# Side-chain variants of a minibinder against an Actinomycetota antitoxin

The target was an antitoxin from Actinomycetota.

Target sequence: MSTLPLADARAQLSKLVTEAENTHERFEITRKGHRVAVLLGADDYDALCETIAVLSDAELLRSHAEGIRAVEAGDVVDADELAQMMRQSNRLRQPD

Starting binder sequence: SNFKKQVVLDAKNLKDTAPAFLTVTDEDGNKIEIPAVVGPKGLSKKQLEKIILDLAKILRAADPKVKSVRARVLNEKTGLFKGVTVTLN

The two are predicted to dock like this:
């Protein structure tokens, strides 16, 4: 993470945005020697938010572990098979 | 209730896949969470959106109330999930 004063960040904003997007670098912005903001790429911000959402959901974490075991066992279906299963079972409208 | 089978999206080699979660939402707000793997690893956001759009169309053909599909795909090198959402009109 690179650190720069607010005035320098303002002067270089286009360059910093390009670097954040292309290199995934984060920039710490200071004002009077105090850290006041962080600049990061939008995709990196979205990935952080997404990861927090997954880590906060125990059912998703459990489902992940089950999925790993299913792949190892070859217990897999493709998109067309999934669609067929959903139509036959009405799984989307069943509670649980 | 458990969805016991793993969904495989766009993978020719199960060893070259990334773990993912799919959320299928209908127009009434009902949701189902489906574990998946997506291949190959390292897909761009645009490539992933194309795969999820194709999936959403397949699912809506079977269930006309399907409204959206969201995928969260793990990047194993970073430990972070990349998310995309496709909403059908």
């Amino acid at each position: 993470m690179s650190t720069l004063p607010l005035a320098d960040a303002r002067a270089q904003l286009s360059k910093l945005v390009t670097e954040a997007e292309n290199t995934h670098e984060r920039f710490e912005i200071t004002r009077k020697g105090h850290r006041v903001a962080v600049l990061l790429g939008a995709d990196d911000y979205d990935a952080l938010c997404e990861t927090i959402a997954v880590l906060s959901d125990a059912e998703l974490l459990r489902s992940h572990a089950e999925g790993i075991r299913a792949v190892e066992a070859g217990d897999v279906v493709d998109a067309d098979e999934l669609a067929q299963m959903m139509r036959q079972s009405n799984r989307l409208r069943q509670p649980d | 209730s458990n969805f016991k089978k793993q969904v495989v999206l766009d993978a020719k080699n199960l060893k070259d896949t990334a773990p993912a979660f799919l959320t299928v939402t209908d127009e009434d707000g009902n949701k189902i969470e489906i574990p998946a793997v997506v291949g190959p690893k390292g897909l761009s956001k645009k490539q992933l959106e194309k795969i999820i759009l194709d999936l959403a169309k397949i699912l809506r053909a079977a269930d006309p109330k399907v409204k959206s599909v969201r995928a969260r795909v793990l990047n194993e090198k970073t430990g972070l999930f990349k998310g995309v959402t496709v909403t059908l009109n």

All complexes described here were computed models, and all binding outcomes were predicted rather than measured.

1. Binder Ala62, in the helix, lay against target Ala83 and Arg87 and was mutated to Ser. Predicted binding was essentially unchanged, so the starting design remained the running best. Serine formed hydrogen bonds to target Arg87 and the Ala83 backbone, which may only have repaid the cost of removing water from its hydroxyl.

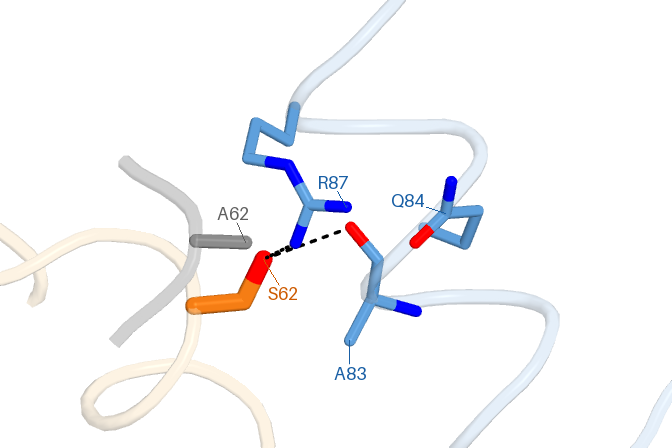
Ala62 to Ser near target Ala83, Gln84 and Arg87, with the old side chain gray, the new one orange and target residues blue. These views use one predicted model apiece and draw its polar contacts as dashes; the description keeps to bonds found in a majority of the models.

2. Phe3 to Ser replaced a ring in the binder's N-terminal loop that rested on target Leu82 and Met85. The variant ranked level with the running best and was not kept. Serine made no lasting target contact, suggesting that the ring contributed little or that shifts elsewhere compensated.

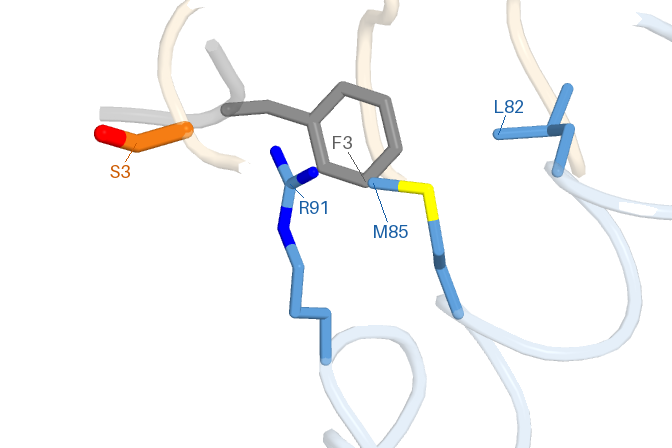
Phe3 to Ser, with target Leu82, Met85 and Arg91.

3. Leu59 to Ile altered a binder helix residue that touched target Leu82 and Ala83. Expected affinity stayed about the same, and leucine was retained. The isomer met target Met86 instead, apparently exchanging one nonpolar contact for another of similar value.

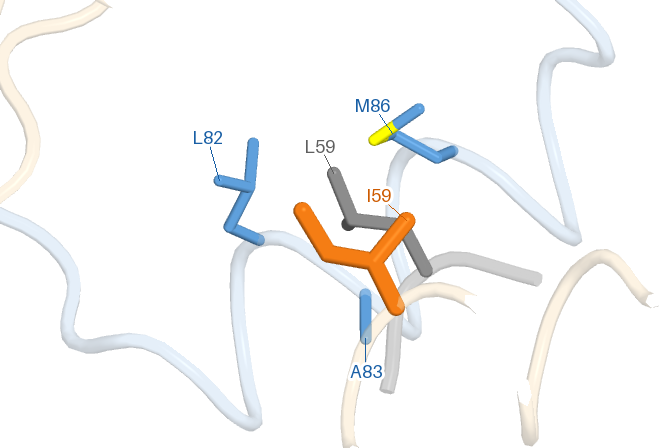
Leu59 to Ile, with target Leu82, Ala83 and Met86.

4. Gly83 to His added a side chain to binder strand 5, where glycine only grazed target Glu50. The ranking hardly moved, and glycine stayed. Histidine lay against that glutamate, while contacts elsewhere were both gained and lost, with no evident net benefit.

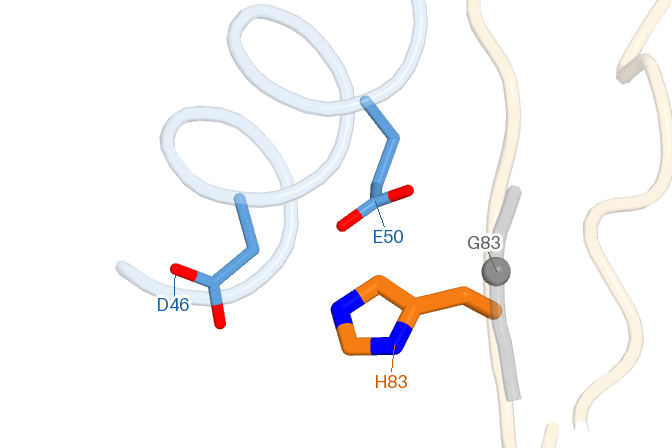
Gly83 to His, with target Asp46 and Glu50.

5. Binder Lys82, also on strand 5 and in marginal contact with target Glu50, was mutated to Leu. Predicted binding was comparable, leaving the running best in place. Leucine found no stable partner on the target, so this position probably lay outside the working interface.

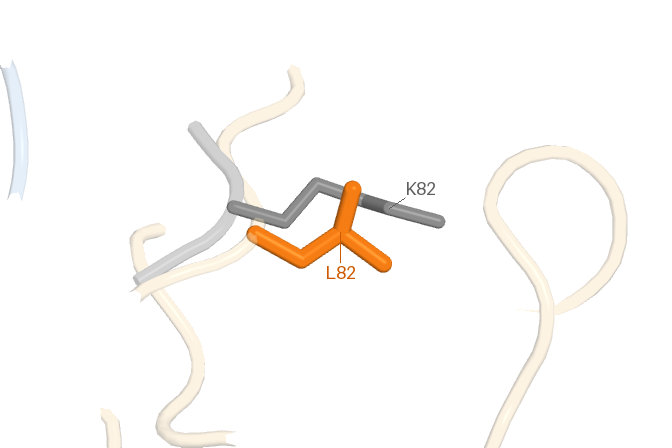
Lys82 to Leu, with no target residue near enough to be drawn.

6. Phe21 to Ile changed a residue on binder strand 2 that contacted target Leu60, Ser63 and His64. Predicted binding was much stronger, and this variant became the running best. Isoleucine kept the contacts with target Leu60 and His64. Elsewhere, binder Arg72 reached target Leu60, binder Asn30 met target Arg93, and binder Gln6 hydrogen-bonded to the backbone of target Gly67, although binder Pro19 and Val37 lost contacts. The smaller, branched side chain may have let the target helix settle more favorably against the sheet.

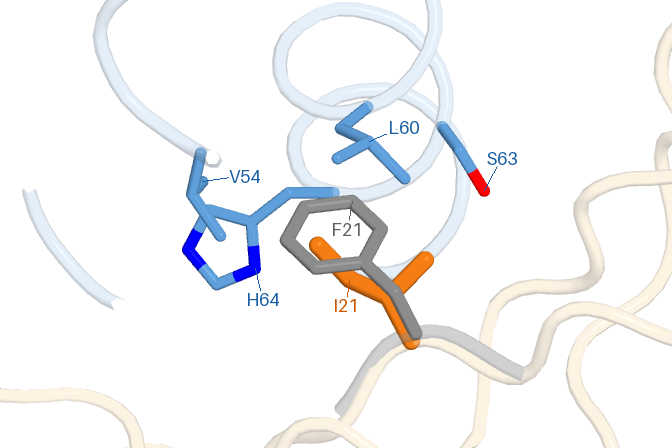
Phe21 to Ile, with target Val54, Leu60, Ser63 and His64.

7. Asn30 to Gln lengthened an amide side chain on binder strand 3 that touched target Leu92 and Arg93. The variant ranked alongside the running best and was set aside. Glutamine held neither contact, and the salt bridge from binder Asp26 to target Arg93 disappeared, suggesting that these loop interactions mattered little.

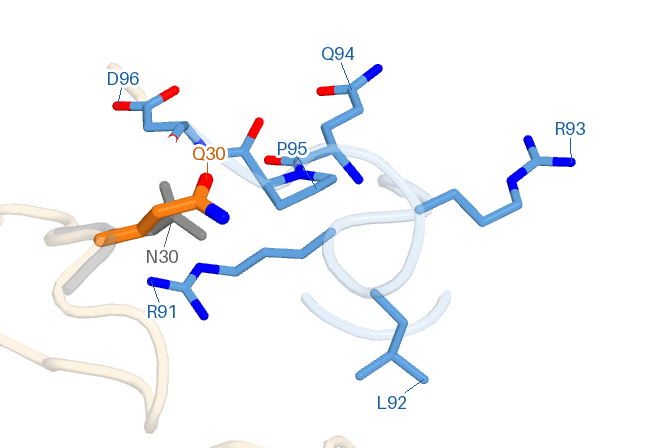
Asn30 to Gln, with target residues Arg91 through Asp96.

8. Binder Arg72, on strand 4, formed a salt bridge with target Glu50 and leaned on target Leu60; it was mutated to Pro. The variant ranked far lower and was discarded. Proline touched target Glu50 and Val54 but could not pair with the negative charge. That loss was a likely cause, perhaps compounded by proline's lack of a backbone NH for strand pairing.

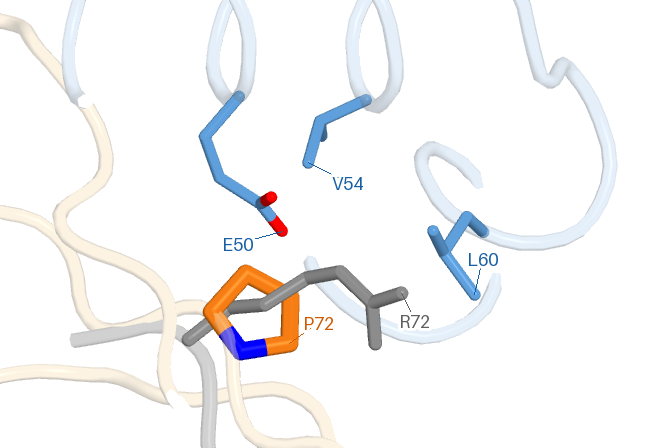
Arg72 to Pro, with target Glu50, Val54 and Leu60.

9. Val66 to Ile enlarged a binder loop residue that just brushed target Leu92. No appreciable change in affinity was predicted, and valine was retained. Isoleucine made equally slight contact, so the extra carbon apparently buried little target surface.

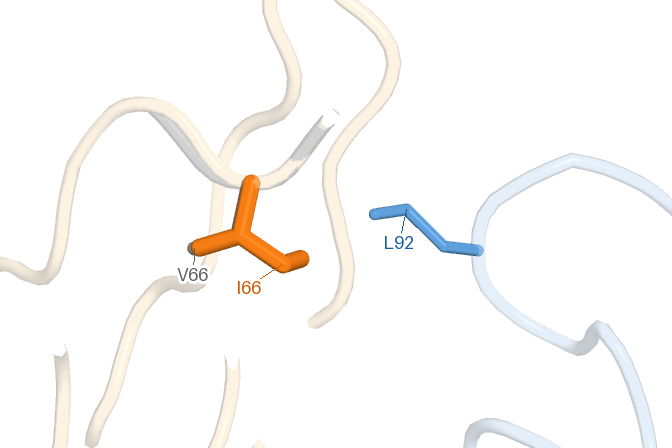
Val66 to Ile, with target Leu92.

10. Phe3 to Glu put a charge in the binder's N-terminal loop, where the ring now touched target Leu82, Met85 and Arg91. Predicted binding held steady, as did the running best. Glutamate merely skimmed target Arg91. Together with the serine variant, this suggested that the ring was dispensable despite its visible contacts.

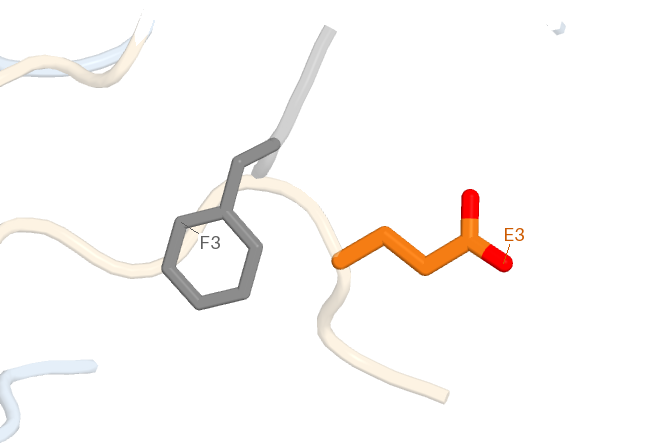
Phe3 to Glu, with the old binder overlaid on the new pose and no target residue close enough to draw.

11. Arg72 to Met placed a long, uncharged side chain on binder strand 4, where arginine paired with target Glu50 and touched Leu60. Predicted binding was much weaker, and arginine stayed. Like proline, methionine contacted target Glu50 and Val54 without a salt bridge, and a new bridge from binder Lys45 to target Asp43 did not compensate. Because methionine fits readily in strands, the two variants together pointed to the loss of arginine's interactions more than to backbone distortion.

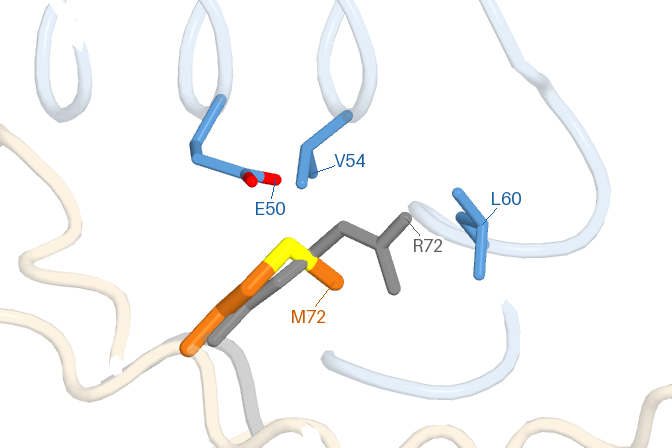
Arg72 to Met, with target Glu50, Val54 and Leu60.

12. Binder Val24, on strand 2 against target Met86, was mutated to Trp. The mutation was expected to reduce affinity and was not kept. Tryptophan reached target Leu82 as well as Met86, but binder Asp26 lost its hold on target Leu92 and Arg93, and binder Phe3 parted from target Arg91. Binder Glu33 also came near the similarly charged target Asp57. The bulky ring probably gained local contact by disturbing the surrounding fit.

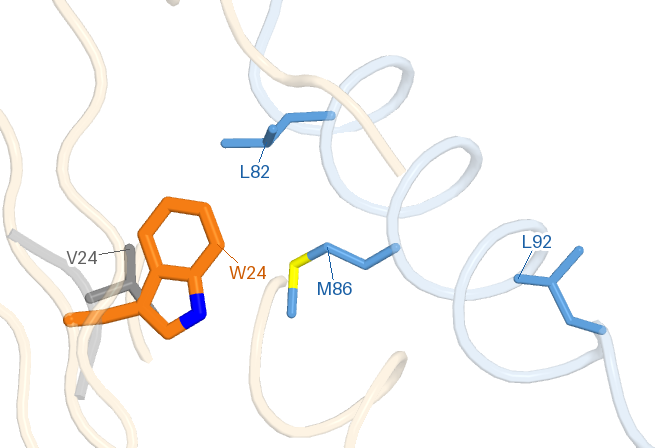
Val24 to Trp, with target Leu82, Met86 and Leu92.

13. Glu33 to Ile replaced an acidic residue on binder strand 3 that lay against target Leu60. The variant ranked higher and became the running best, now carrying Ile21 and Ile33. The new side chain contacted both target Glu59 and Leu60. A nonpolar, strand-favoring residue plausibly covered the leucine better while removing a negative charge near the target's glutamate.

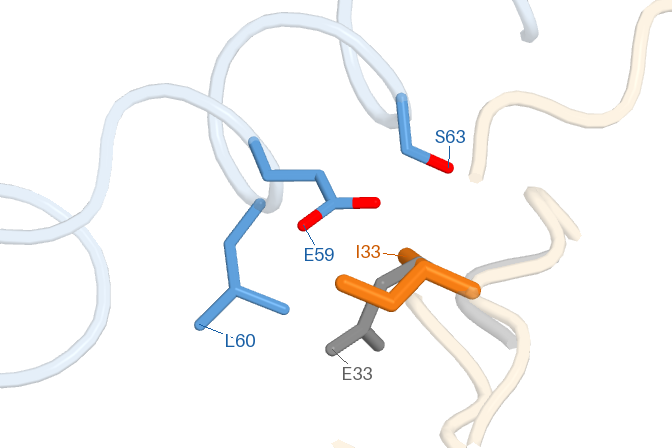
Glu33 to Ile, with target Glu59, Leu60 and Ser63.

14. Thr23 to Leu changed a residue on binder strand 2 at the fringe of target Leu60. Predicted binding was weaker, so threonine was retained. Leucine made no persistent target contact, and binder Arg72 no longer touched target Leu60. Threonine, whose branched shape suits strands, may have supported the local arrangement indirectly.

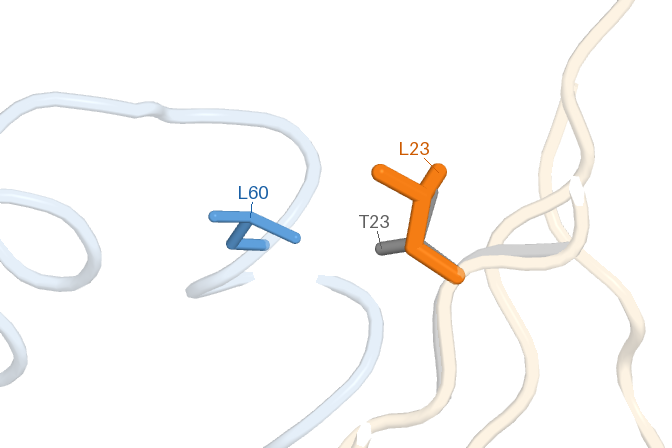
Thr23 to Leu, with target Leu60.

15. Binder Asn2, whose loop backbone hydrogen-bonded to target Arg91, was mutated to Glu. Expected affinity was similar, and the running best stood. Glutamate had only glancing contact with target Arg62, consistent with a mobile terminus that contributed little.

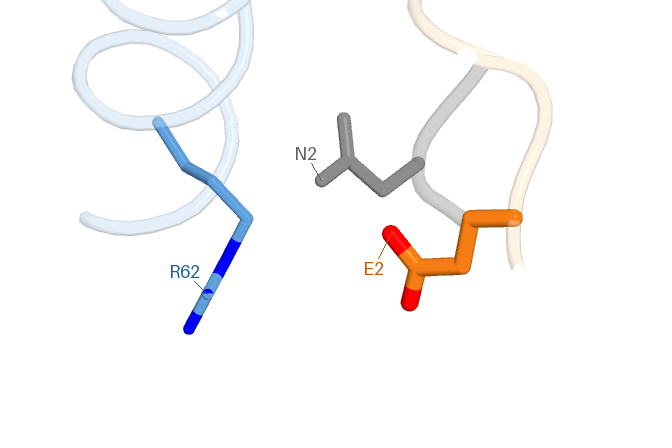
Asn2 to Glu near target Arg62, with the old binder overlaid on the new pose.

16. Lys4 to Glu reversed a charge in the same binder loop, where lysine lightly touched target Ala70 and Asp75. The variant ranked about equally and was not carried forward. Glutamate remained at the edge of those residues and of target Arg91, probably too loosely engaged for its charge to matter.

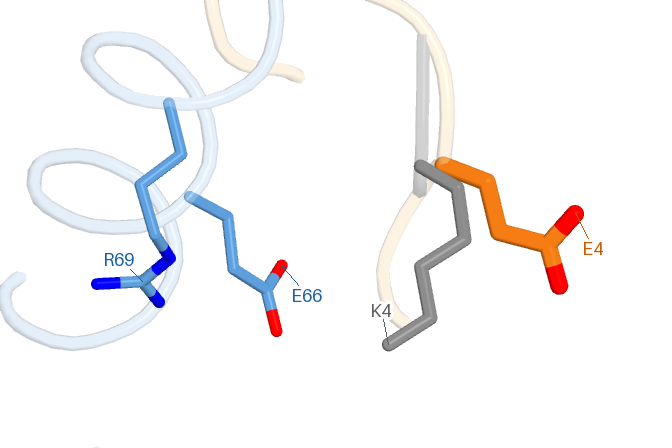
Lys4 to Glu, with target Glu66 and Arg69.

17. Phe81 to Trp enlarged a ring on binder strand 5 that rested on target Glu50, Thr51 and Val54. The mutation was expected to enhance affinity and joined the running best. Tryptophan preserved those contacts and its backbone's hydrogen bond to target Thr51, while extending to target His64. Spanning both helical segments likely outweighed the loss of binder Gln6's hydrogen bond to target Gly67 and binder Leu80's contact with target Leu48.

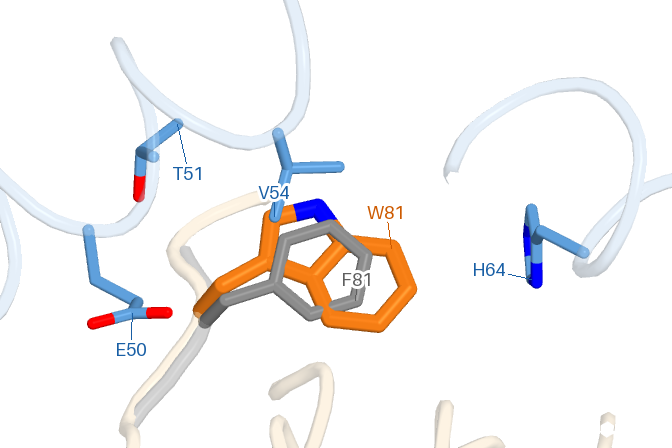
Phe81 to Trp, with target Glu50, Thr51, Val54 and His64.

The best design overall combined Phe21 to Ile, Glu33 to Ile and Phe81 to Trp. It ranked far higher than the start, and its interface was modeled with confidence.

Final binder sequence: SNFKKQVVLDAKNLKDTAPAILTVTDEDGNKIIIPAVVGPKGLSKKQLEKIILDLAKILRAADPKVKSVRARVLNEKTGLWKGVTVTLN

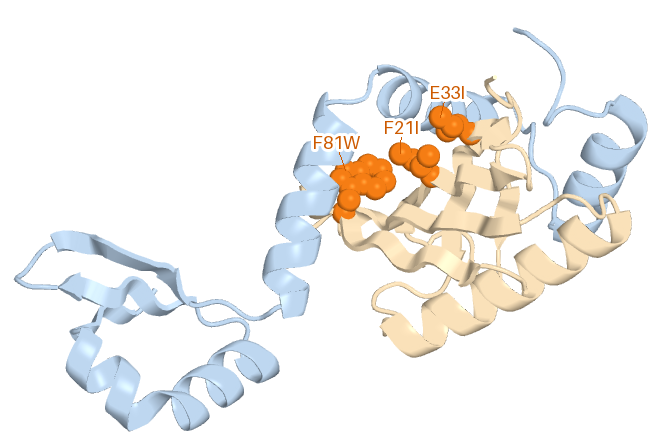
The final complex, with the target pale blue, the binder pale orange and the side chains that differ from the start as orange spheres.

The predictions favored a binder that matched the target's helical surface from Glu50 to His64. This called for arginine at binder position 72 to pair with target Glu50, branched nonpolar side chains at 21 and 33 around target Leu60, and a large aromatic ring at 81 reaching target His64. The final model also retained backbone hydrogen bonds from binder Gln6 and Val8 to the target's Asp75 to Val77 segment, and nonpolar contacts from the binder helix to target Ala79, Leu82 and Ala83.

The predictions disfavored replacing binder Arg72 with proline or methionine, placing tryptophan at 24, and placing leucine at 23. They were largely indifferent to the mutations tried at the binder's N-terminus and other interface edges. Added bulk was favored where it extended an existing fit, as at position 81.